Substitutions in an antibody Fv designed against an L7Ae-family protein

The target is a ribosomal protein L7Ae/L30e/S12e/Gadd45 domain-containing protein from the Terrabacteria group.

Target sequence: MNRNKVLGDLGLARRANKLILGEIAAWELMKKGKAILAFLASDAGKNTSKRLVDKSTTYQVRLIRDFTAVELEQAVGLANIKVIALADAQFAQLLIQAIDE

Starting Fv, numbered sequentially along each chain: VH: QVQLVQSGAEVKKPGSSVKVSCKASGYTSYDQIWNWVRQAPGQGLEWMGEIIDELDSTYYNEKFKAKATITADKSTSTAYMELSSLRSEDTAVYYCARIVDDDDDERTYWGQGTTVTVSS VL: DIQMTQSPSSLSASVGDRVTITCRASQDIGGELNWYQQKPGKAPKLLIYYADNLASGVPSRFSGSGSGTDFTFTISSLQPEDIATYFCQQDHKSPKTFGGGTKVEIK

In silico complex, binder last:
């Protein structure tokens, strides 16, 4: 995983308005079959973590848990972010390439 | 914290339309989903639909798809629901709602409800 | 659509009684079930989310359990302020659907 590139690509996706922010919105995308990739802060609370892991498993969405809330927040330039989802195929592929490096 | 304030009660004639507004104020989360729920007099709750702001995506209960149009204005933090071709059975209280996660917790915010009465 | 069958439709109990309400989904919804309280003339209030999580500020006498198709809501010791109608609601599949409600009264 190229951590700096993942965080940089998250910043690019944020500027392009391609990030879906928050657990509830991410979950709705998963239920609708539109979520391609999701991020869950490694230090998110137990309830949030349990629900997101359960949902990503149920709806077969790849879940990335390698970043803290602070790292995600700094990457996207917003406070209080624990969950990020992507429905855009091009940005999801860009991120997956950085993740798989 | 979020507060949802809805527009006031409406009395309408059959065949007309009505547009209900719901303005969010206070703490705003990154949750991008508005829900609309109706309750006819003495009846249970019915989910009408939702809008996901960031995707400009609206999802309807099929029962209400021809009746309701759900929109939102992100710049004013206001959601709208327009009901067309009103009939007496559209008489109900209409609620907007947001569900917001707050660090390992979940909270709901509901508007106070807007009573729409359709009578000749 | 996922049908939510709630029972009983009404009940009367004494202060201090244990109250149990059930909700059955027409298909497997995992744990994606919420419980709401509604008092006359008021908007619904979330009590329990994701089957068994107590919402913030909700008294501990309220609880939920279950998964799949069968869910239970319990008030361990009924209080006078618990007079309300209670609804289950599935959040698994669109359209989101509510149970028919259970009106709880004090004897």
């Amino acid at each position: 995983m190229n951590r700096n590139k993942v965080l940089g690509d998250l910043g690019l996706a944020r500027r392009a308005n391609k990030l879906i922010l928050g657990e509830i919105a991410a979950w709705e995308l998963m239920k609708k079959g539109k979520a391609i990739l999701a991020f869950l802060a490694s230090d998110a609370g137990k309830n949030t973590s349990k629900r997101l892991v359960d949902k990503s498993t149920t709806y077969q969405v790849r879940l990335i848990r390698d970043f803290t809330a602070v790292e995600l927040e700094q990457a996207v330039g917003l406070a209080n972010i624990k969950v990020i989802a992507l429905a855009d195929a091009q940005f999801a592929q860009l991120l997956i390439q950085a993740i798989d490096e | 914290q979020v507060q949802l304030v809805q527009s006031g009660a409406e009395v309408k004639k059959p065949g007309s339309s009505v547009k209900v507004s719901c303005k969010a104020s206070g703490y705003t989360s990154y949750d991008q989903i508005w829900n609309w729920v109706r309750q006819a007099p003495g009846q249970g709750l019915e989910w009408m639909g939702e809008i996901i702001d960031e995707l400009d995506s609206t999802y309807y209960n099929e029962k209400f798809k021809a009746k309701a149009t759900i929109t939102a204005d992100k710049s004013t933090s206001t959601a709208y629901m327009e009901l067309s071709s009103l009939r007496s059975e559209d008489t109900a209280v209409y609620y907007c709602a947001r569900i917001v996660d707050d660090d390992d917790d979940e909270r709901t915010y509901w508007g106070q409800g807007t009573t729409v009465t359709v009578s000749s | 659509d996922i049908q939510m069958t709630q029972s009983p439709s009404s009940l009367s109990a004494s202060v201090g009684d244990r109250v149990t309400i059930t909700c059955r989904a027409s298909q497997d919804i995992g744990g994606e079930l919420n419980w709401y309280q509604q008092k006359p003339g008021k908007a619904p209030k979330l009590l329990i989310y994701y089957a068994d999580n107590l919402a913030s500020g909700v008294p501990s006498r309220f609880s939920g359990s279950g998964s799949g198709t069968d869910f239970t809501f319990t008030i361990s010791s009924l209080q006078p302020e618990d007079i309300a109608t209670y609804f289950c609601q599935q959040d698994h599949k669109s359209p989101k659907t509510f149970g028919g409600g259970t009106k709880v009264e004090i004897k």

Every structure and outcome here is a computed prediction, with no affinity measurement behind it.

Mutant 1. With heavy Tyr30Phe installed in CDR-H1, the binder is predicted to be equivalent to the starting design. The tyrosine rests against target Leu21 and Ile81, whereas the phenylalanine keeps Ile81 and trades Leu21 for Asn80. The hydroxyl seems to add little at this stage. The start remains the working design.

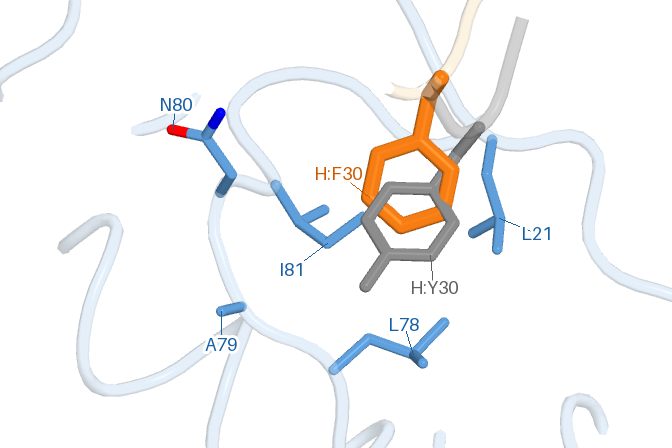
Heavy Tyr30Phe near target Leu21, Asn80 and Ile81, with the old side chain gray, the new one orange and target residues blue. The close-ups each come from a single predicted structure, whose polar contacts are dashed; the text goes by what most predictions agree on, which may be fewer bonds.

Mutant 2. Relative to the working design, light Asp91Leu in CDR-L3 makes the modelled interaction neither stronger nor weaker. Leucine keeps a backbone hydrogen bond to target Lys31 but gives up the salt bridge to it and the packing on target Trp27. Relief of repulsion from target Glu28, and a new bridge from light Glu32 to Lys31, may offset these losses. The substitution is not kept.

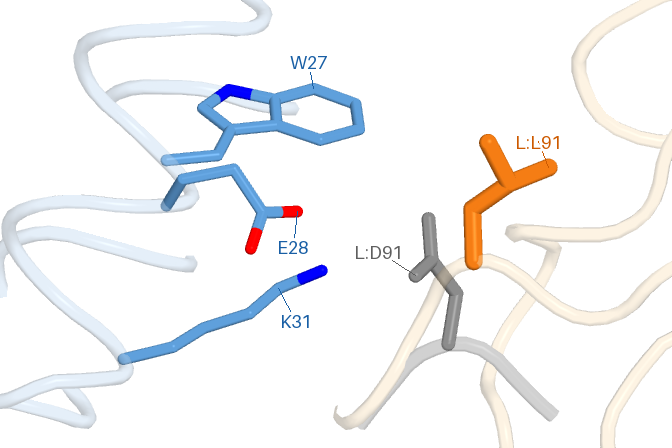
Light Asp91Leu beside target Trp27, Glu28 and Lys31.

Mutant 3. With heavy Tyr27Arg in CDR-H1 and light Tyr50Glu in CDR-L2, the binder appears in the prediction to hold the target about as tightly. Heavy Tyr27 only grazes target Asn80, and the arginine finds no lasting partner. Light Tyr50 lies against target Arg51 and Lys55; glutamate stays against the first and forms a salt bridge with the second, perhaps an even trade of packing for charge pairing. Neither substitution is kept.

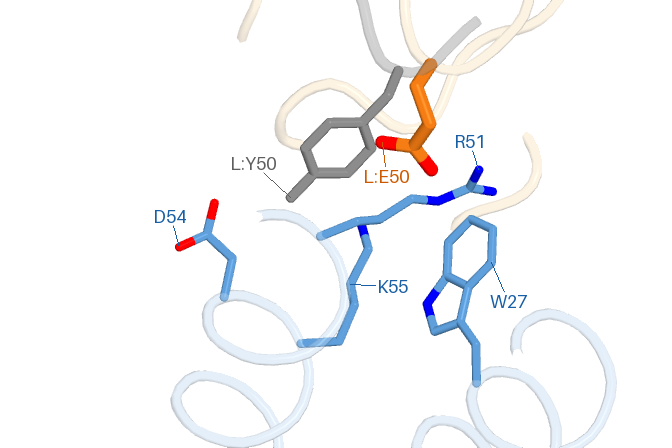
Light Tyr50Glu with target Arg51, Asp54 and Lys55.

Mutant 4. With heavy Ile52Val in CDR-H2 and light Glu32Asp in CDR-L1, the Fv is predicted to be a far superior binder. Each side chain shortens by one carbon. Valine still touches target Glu28, while aspartate stays against target Trp27, drops a hydrogen bond to Tyr59 and turns a packing contact with Lys55 into a salt bridge. Heavy Glu54 also settles against target Leu21 and Ala25, hydrogen bonding to the Leu21 backbone. The shorter residues may allow closer seating, though their contributions cannot be separated. This mutant becomes the working design.

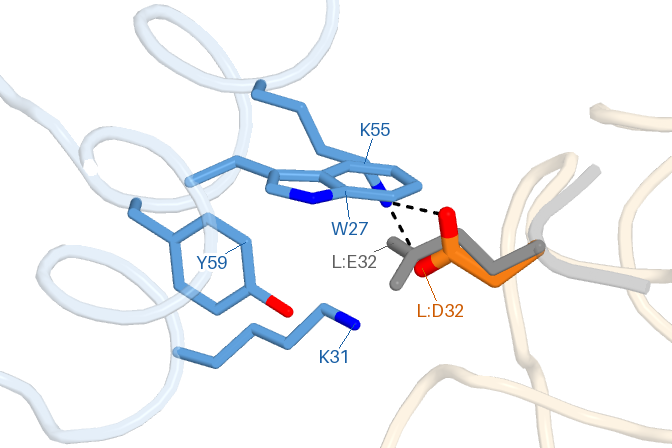
Light Glu32Asp among target Trp27, Lys31, Lys55 and Tyr59.

Mutant 5. Heavy Leu55Phe in CDR-H2 and heavy Glu106Trp in CDR-H3 together make the computed interaction weaker. Phenylalanine keeps the leucine's contacts with target Ile20 and Leu29 but not Glu28. Tryptophan exchanges a salt bridge with target Arg51 for packing on Glu23, Ile24 and Trp27 and a hydrogen bond to Glu23. Heavy Asp31 and Glu54 lose hydrogen bonds to the target backbone, suggesting that the added bulk disturbs the fit. Both substitutions are dropped.

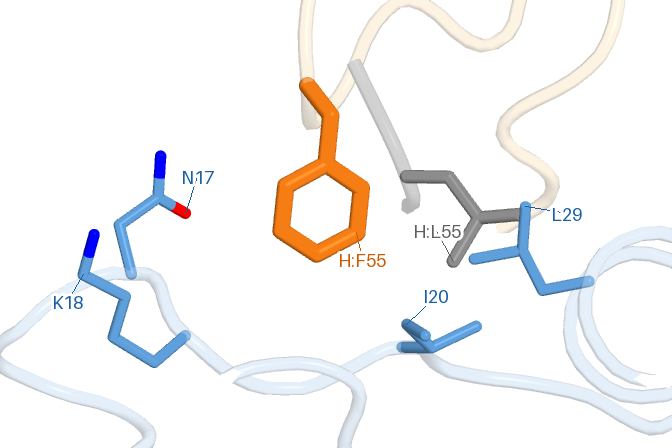
Heavy Leu55Phe near target Ile20 and Leu29, with the old binder superposed on the new pose.

Mutant 6. With heavy Glu106Trp alone, the binder is expected to bind less tightly. The indole makes the same new contacts, and the bridge to target Arg51 is again lost, this time along with hydrogen bonds from heavy Asp104 and light Tyr49 to target Asn47. This substitution is thus enough to do harm, probably because added surface does not repay the lost polar pairing. Heavy Glu106 stays.

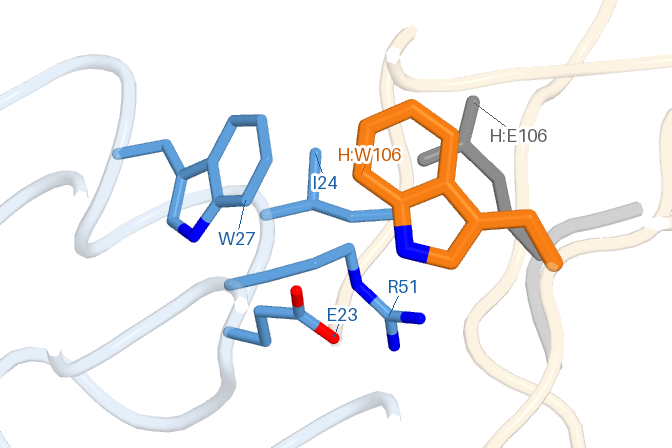
Heavy Glu106Trp with target Glu23, Ile24, Trp27 and Arg51.

Mutant 7. With light Lys96Tyr installed in CDR-L3, the Fv is predicted to be a superior binder. In the working design the lysine scarcely reaches target Glu28, whereas the tyrosine hydrogen bonds to both Glu28 and Lys31. A hydroxyl can donate and accept, which plausibly suits these oppositely charged neighbours. Light Asp91 loses both its bridge to Lys31 and its unfavorable closeness to Glu28. The tyrosine joins the working design.

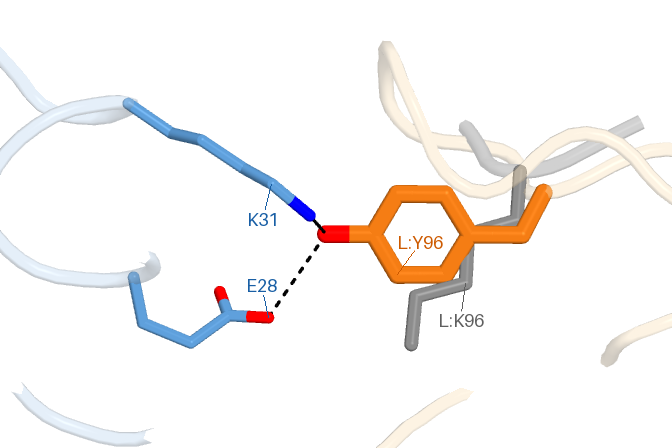
Light Lys96Tyr beside target Glu28 and Lys31.

Mutant 8. Relative to the working design, heavy Ile99Phe in CDR-H3 weakens the predicted interaction. Either side chain merely brushes target Ile24, so local contacts do not explain the result. The ring may act indirectly through the loop: heavy Asp103 moves against target Ala44, Gly45 and Thr48, while heavy Asp104 and light Tyr49 lose hydrogen bonds to Asn47. Isoleucine is retained.

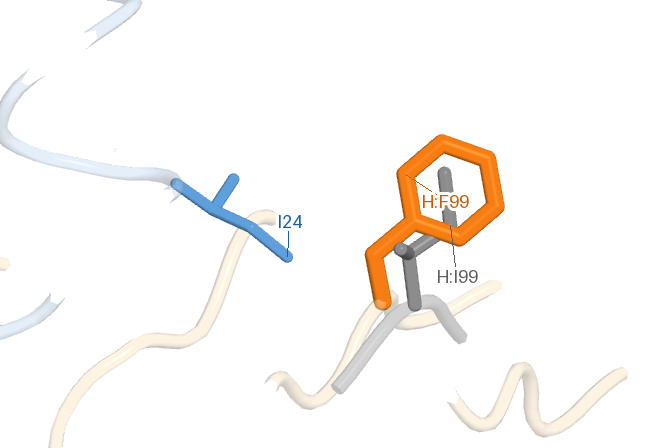
Heavy Ile99Phe near target Ile24.

Mutant 9. With heavy Leu55Tyr, the modelled binder appears to hold the target less tightly. Like the earlier phenylalanine, tyrosine touches target Ile20 and Leu29 but not Glu28, and heavy Val52 now loses Glu28 as well. This hydrophobic patch seems to accommodate a branched aliphatic side chain better than a flat ring. Leucine stays.

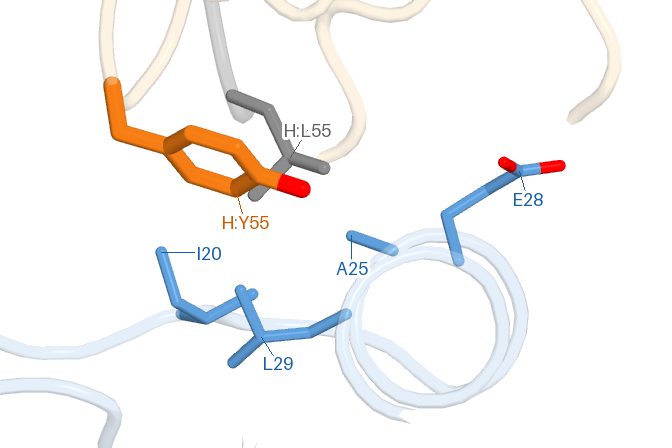
Heavy Leu55Tyr with target Ile20, Ala25, Glu28 and Leu29.

Mutant 10. With heavy Asp104Gln installed in CDR-H3, the Fv is computed to be an inferior binder. The aspartate hydrogen bonds to the backbone of target Lys46, Asn47 and Thr48, and to the Thr48 side chain. These residues begin a helix, whose exposed amide groups and partial positive charge suit a carboxylate. The longer, neutral glutamine keeps only packing on target Gly45 and a bond from its own backbone to Asn47. Loss of the helix cap is the likely cost, and aspartate is retained.

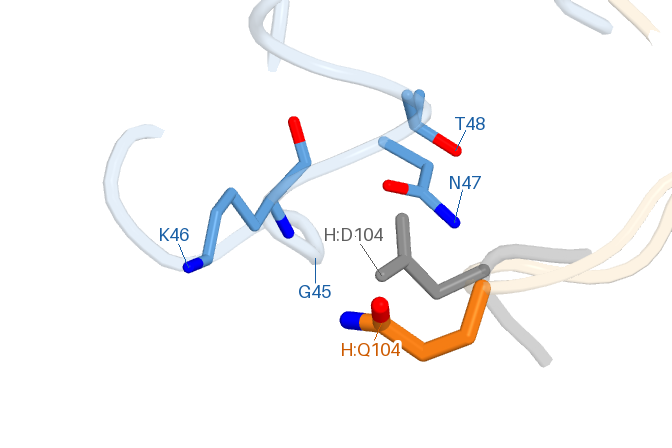
Heavy Asp104Gln at target Gly45, Lys46, Asn47 and Thr48.

Mutant 11. Heavy Glu50Asp in CDR-H2 and light Asn53Asp in CDR-L2 make the predicted interaction much weaker. Heavy Asp50 gains a salt bridge with target Lys32 while remaining near the like charge of Glu28. Light Asp53 bridges to target Arg51, where asparagine only skimmed Asn47. These gains do not explain the outcome, but heavy Asp31 loses its hold on target Glu23 and Ile24, so the new pairs may come with a poorer overall fit. Neither substitution is kept.

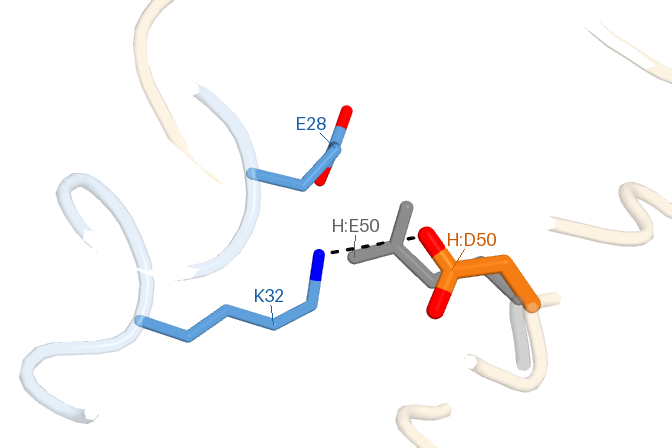
Heavy Glu50Asp near target Glu28 and Lys32, with the old binder superposed on the new pose.

Mutant 12. With heavy Glu54Pro in CDR-H2 and heavy Asp104Tyr, the binder is expected to bind far less tightly. Proline keeps only target Ala25, losing the packing on Ile20 and Leu21 and the hydrogen bond to the Leu21 backbone. Tyrosine makes no stable contact in place of the helix cap. Separate anchors fail together, so the loss cannot be assigned to either alone. The working design stands.

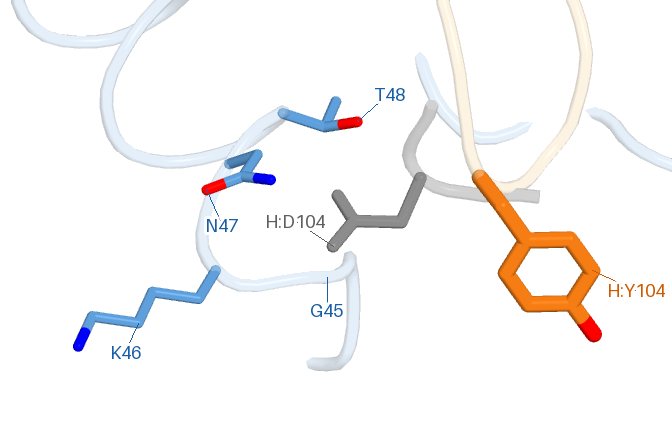
Heavy Asp104Tyr and target Gly45, Lys46, Asn47 and Thr48.

Mutant 13. With heavy Val100Met in CDR-H3, light Tyr50Lys and light Asp91Met installed, the Fv is predicted to be a far inferior binder. Heavy Met100 reaches target Trp27, where valine only grazed Ile24, but light Met91 loses the aspartate's contacts with Trp27 and Lys31. Light Lys50 gives up packing on target Arg51 and a hydrogen bond to Asp54, and sits near the positive Lys55. Heavy Glu106 also loses its bridge to Arg51. Charge repulsion is a plausible contributor, though it is not isolated. All three substitutions are discarded.

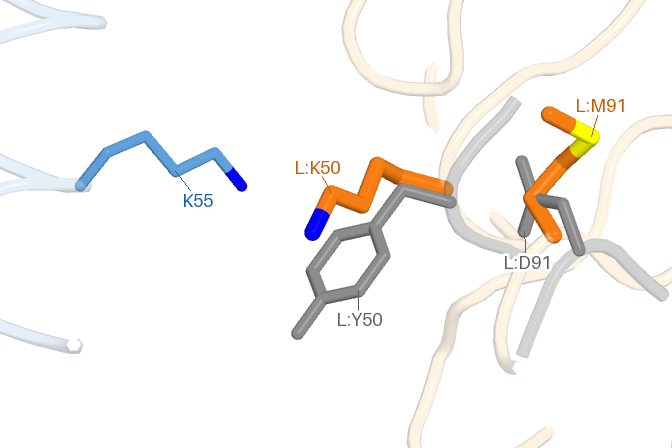
Light Tyr50Lys and Asp91Met with target Lys55, the old binder superposed on the new pose.

Mutant 14. Relative to the working design, heavy Asp104Gly makes the modelled interaction weaker. Glycine offers only a backbone hydrogen bond to target Thr48, and light Tyr49 loses its bond to Asn47. Since removing the side chain hurts, as enlarging it does, the short carboxylate itself appears to be what the helix end needs. Aspartate stays.

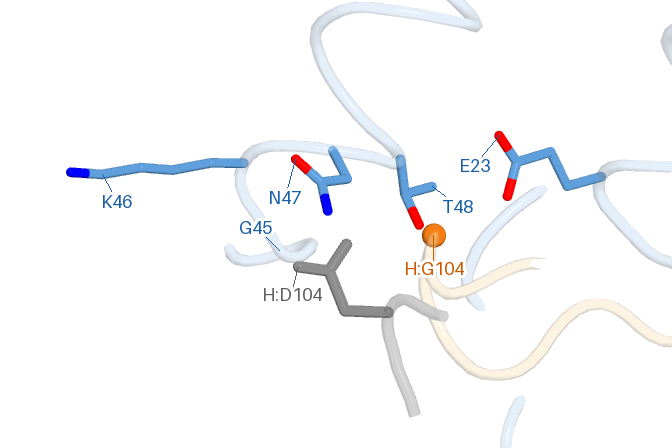
Heavy Asp104Gly at target Gly45, Lys46, Asn47 and Thr48.

Mutant 15. With light Asp91Leu, now in the current working design, the binder is predicted to bind less tightly. Both residues lie against target Trp27 and make a backbone hydrogen bond to Lys31, so the contacts offer no explanation. The same substitution is neutral in mutant 2, which suggests that its effect depends on the surrounding residues. It is not adopted.

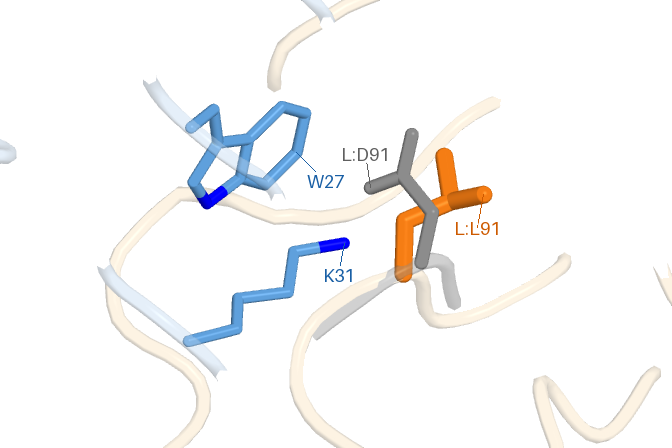
Light Asp91Leu beside target Trp27 and Lys31.

Mutant 16. With light Tyr49Glu installed in the framework, the Fv is computed to be an inferior binder. A hydrogen bond to target Asn47 gives way to a salt bridge with Arg51. Across the interface, heavy Tyr30, Glu54 and Leu55 lose packing on target Ile81, Ile20 and Glu28 respectively, suggesting a shift in pose that outweighs the new pair. Tyrosine is retained.

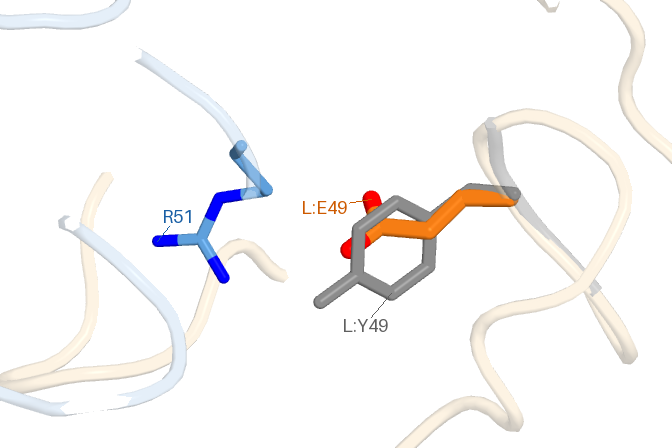
Light Tyr49Glu and target Arg51, with the old binder superposed on the new pose.

Mutant 17. Heavy Asp101Thr in CDR-H3 leaves the predicted interaction about as strong as before. The aspartate touches target Ile24 but lies near the like-charged Glu23, whereas threonine packs against both. Removing this repulsion is evidently not sufficient for a gain, and the working design is unchanged.

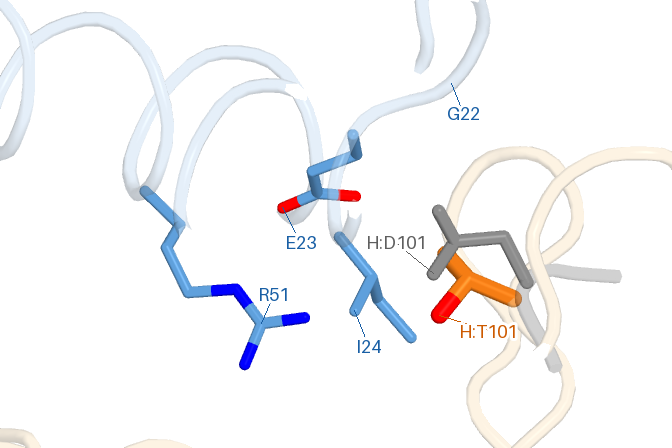
Heavy Asp101Thr near target Glu23 and Ile24.

Mutant 18. With heavy Glu54Gln, heavy Asp101Ala and light Ser94Glu in CDR-L3, the binder is expected to bind more tightly. Glutamine loses target Ala25 but keeps Ile20, Leu21 and the backbone hydrogen bond, now without a charge beside those nonpolar residues. Alanine packs on target Glu23 and Ile24, free of repulsion. Light Glu94 forms a salt bridge with target Lys32, where serine had no steady partner, although it also approaches Glu28. The gain belongs to the set, and all three substitutions are carried forward.

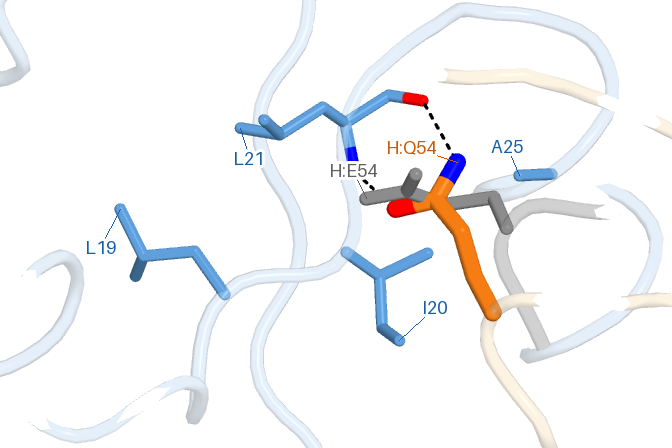
Heavy Glu54Gln with target Ile20, Leu21 and Ala25.

Mutant 18 is the best design overall, predicted to bind far better than the start and with a confidently modelled interface. It carries heavy Ile52Val, Glu54Gln and Asp101Ala, and light Glu32Asp, Ser94Glu and Lys96Tyr.

Final sequence: VH: QVQLVQSGAEVKKPGSSVKVSCKASGYTSYDQIWNWVRQAPGQGLEWMGEIVDQLDSTYYNEKFKAKATITADKSTSTAYMELSSLRSEDTAVYYCARIVADDDDERTYWGQGTTVTVSS VL: DIQMTQSPSSLSASVGDRVTITCRASQDIGGDLNWYQQKPGKAPKLLIYYADNLASGVPSRFSGSGSGTDFTFTISSLQPEDIATYFCQQDHKEPYTFGGGTKVEIK

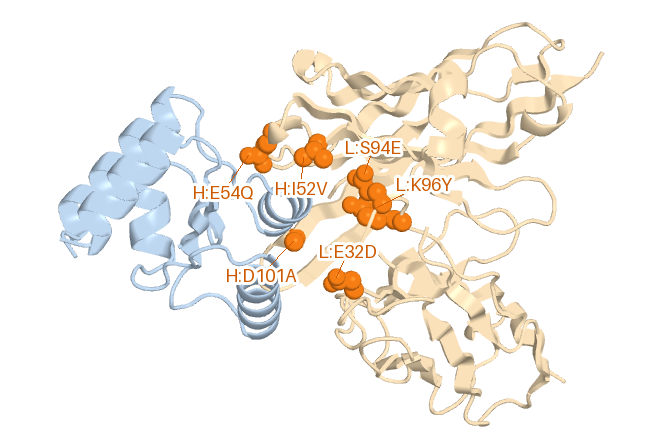
The final complex, with the target pale blue, the binder pale orange and side chains that differ from the start shown as orange spheres.

Against this target, the predictions favor a short carboxylate at heavy 104 to cap the helix beginning at target Lys46. They favor acids at heavy 106 and light 32, paired with target Arg51 and Lys55, and a tyrosine at light 96 to link target Glu28 and Lys31. Light Tyr49 and Asp91 are best retained. Light 50 accepts tyrosine and, in the one pairing tried, glutamate.

Along target Ile20 to Leu29, the favored side chains are modest in size: leucine at heavy 55, isoleucine at heavy 99 and, as parts of successful combinations, valine at heavy 52, glutamine at heavy 54 and alanine at heavy 101. A glutamate at light 94, reaching target Lys32, has the same shared support.

The predictions disfavor aromatic rings at heavy 55, 99 and 106, every tested replacement of heavy Asp104, and probably a positive charge facing target Lys55. An extra salt bridge is no assurance of tighter predicted binding, particularly when established packing or backbone hydrogen bonds are lost as it forms.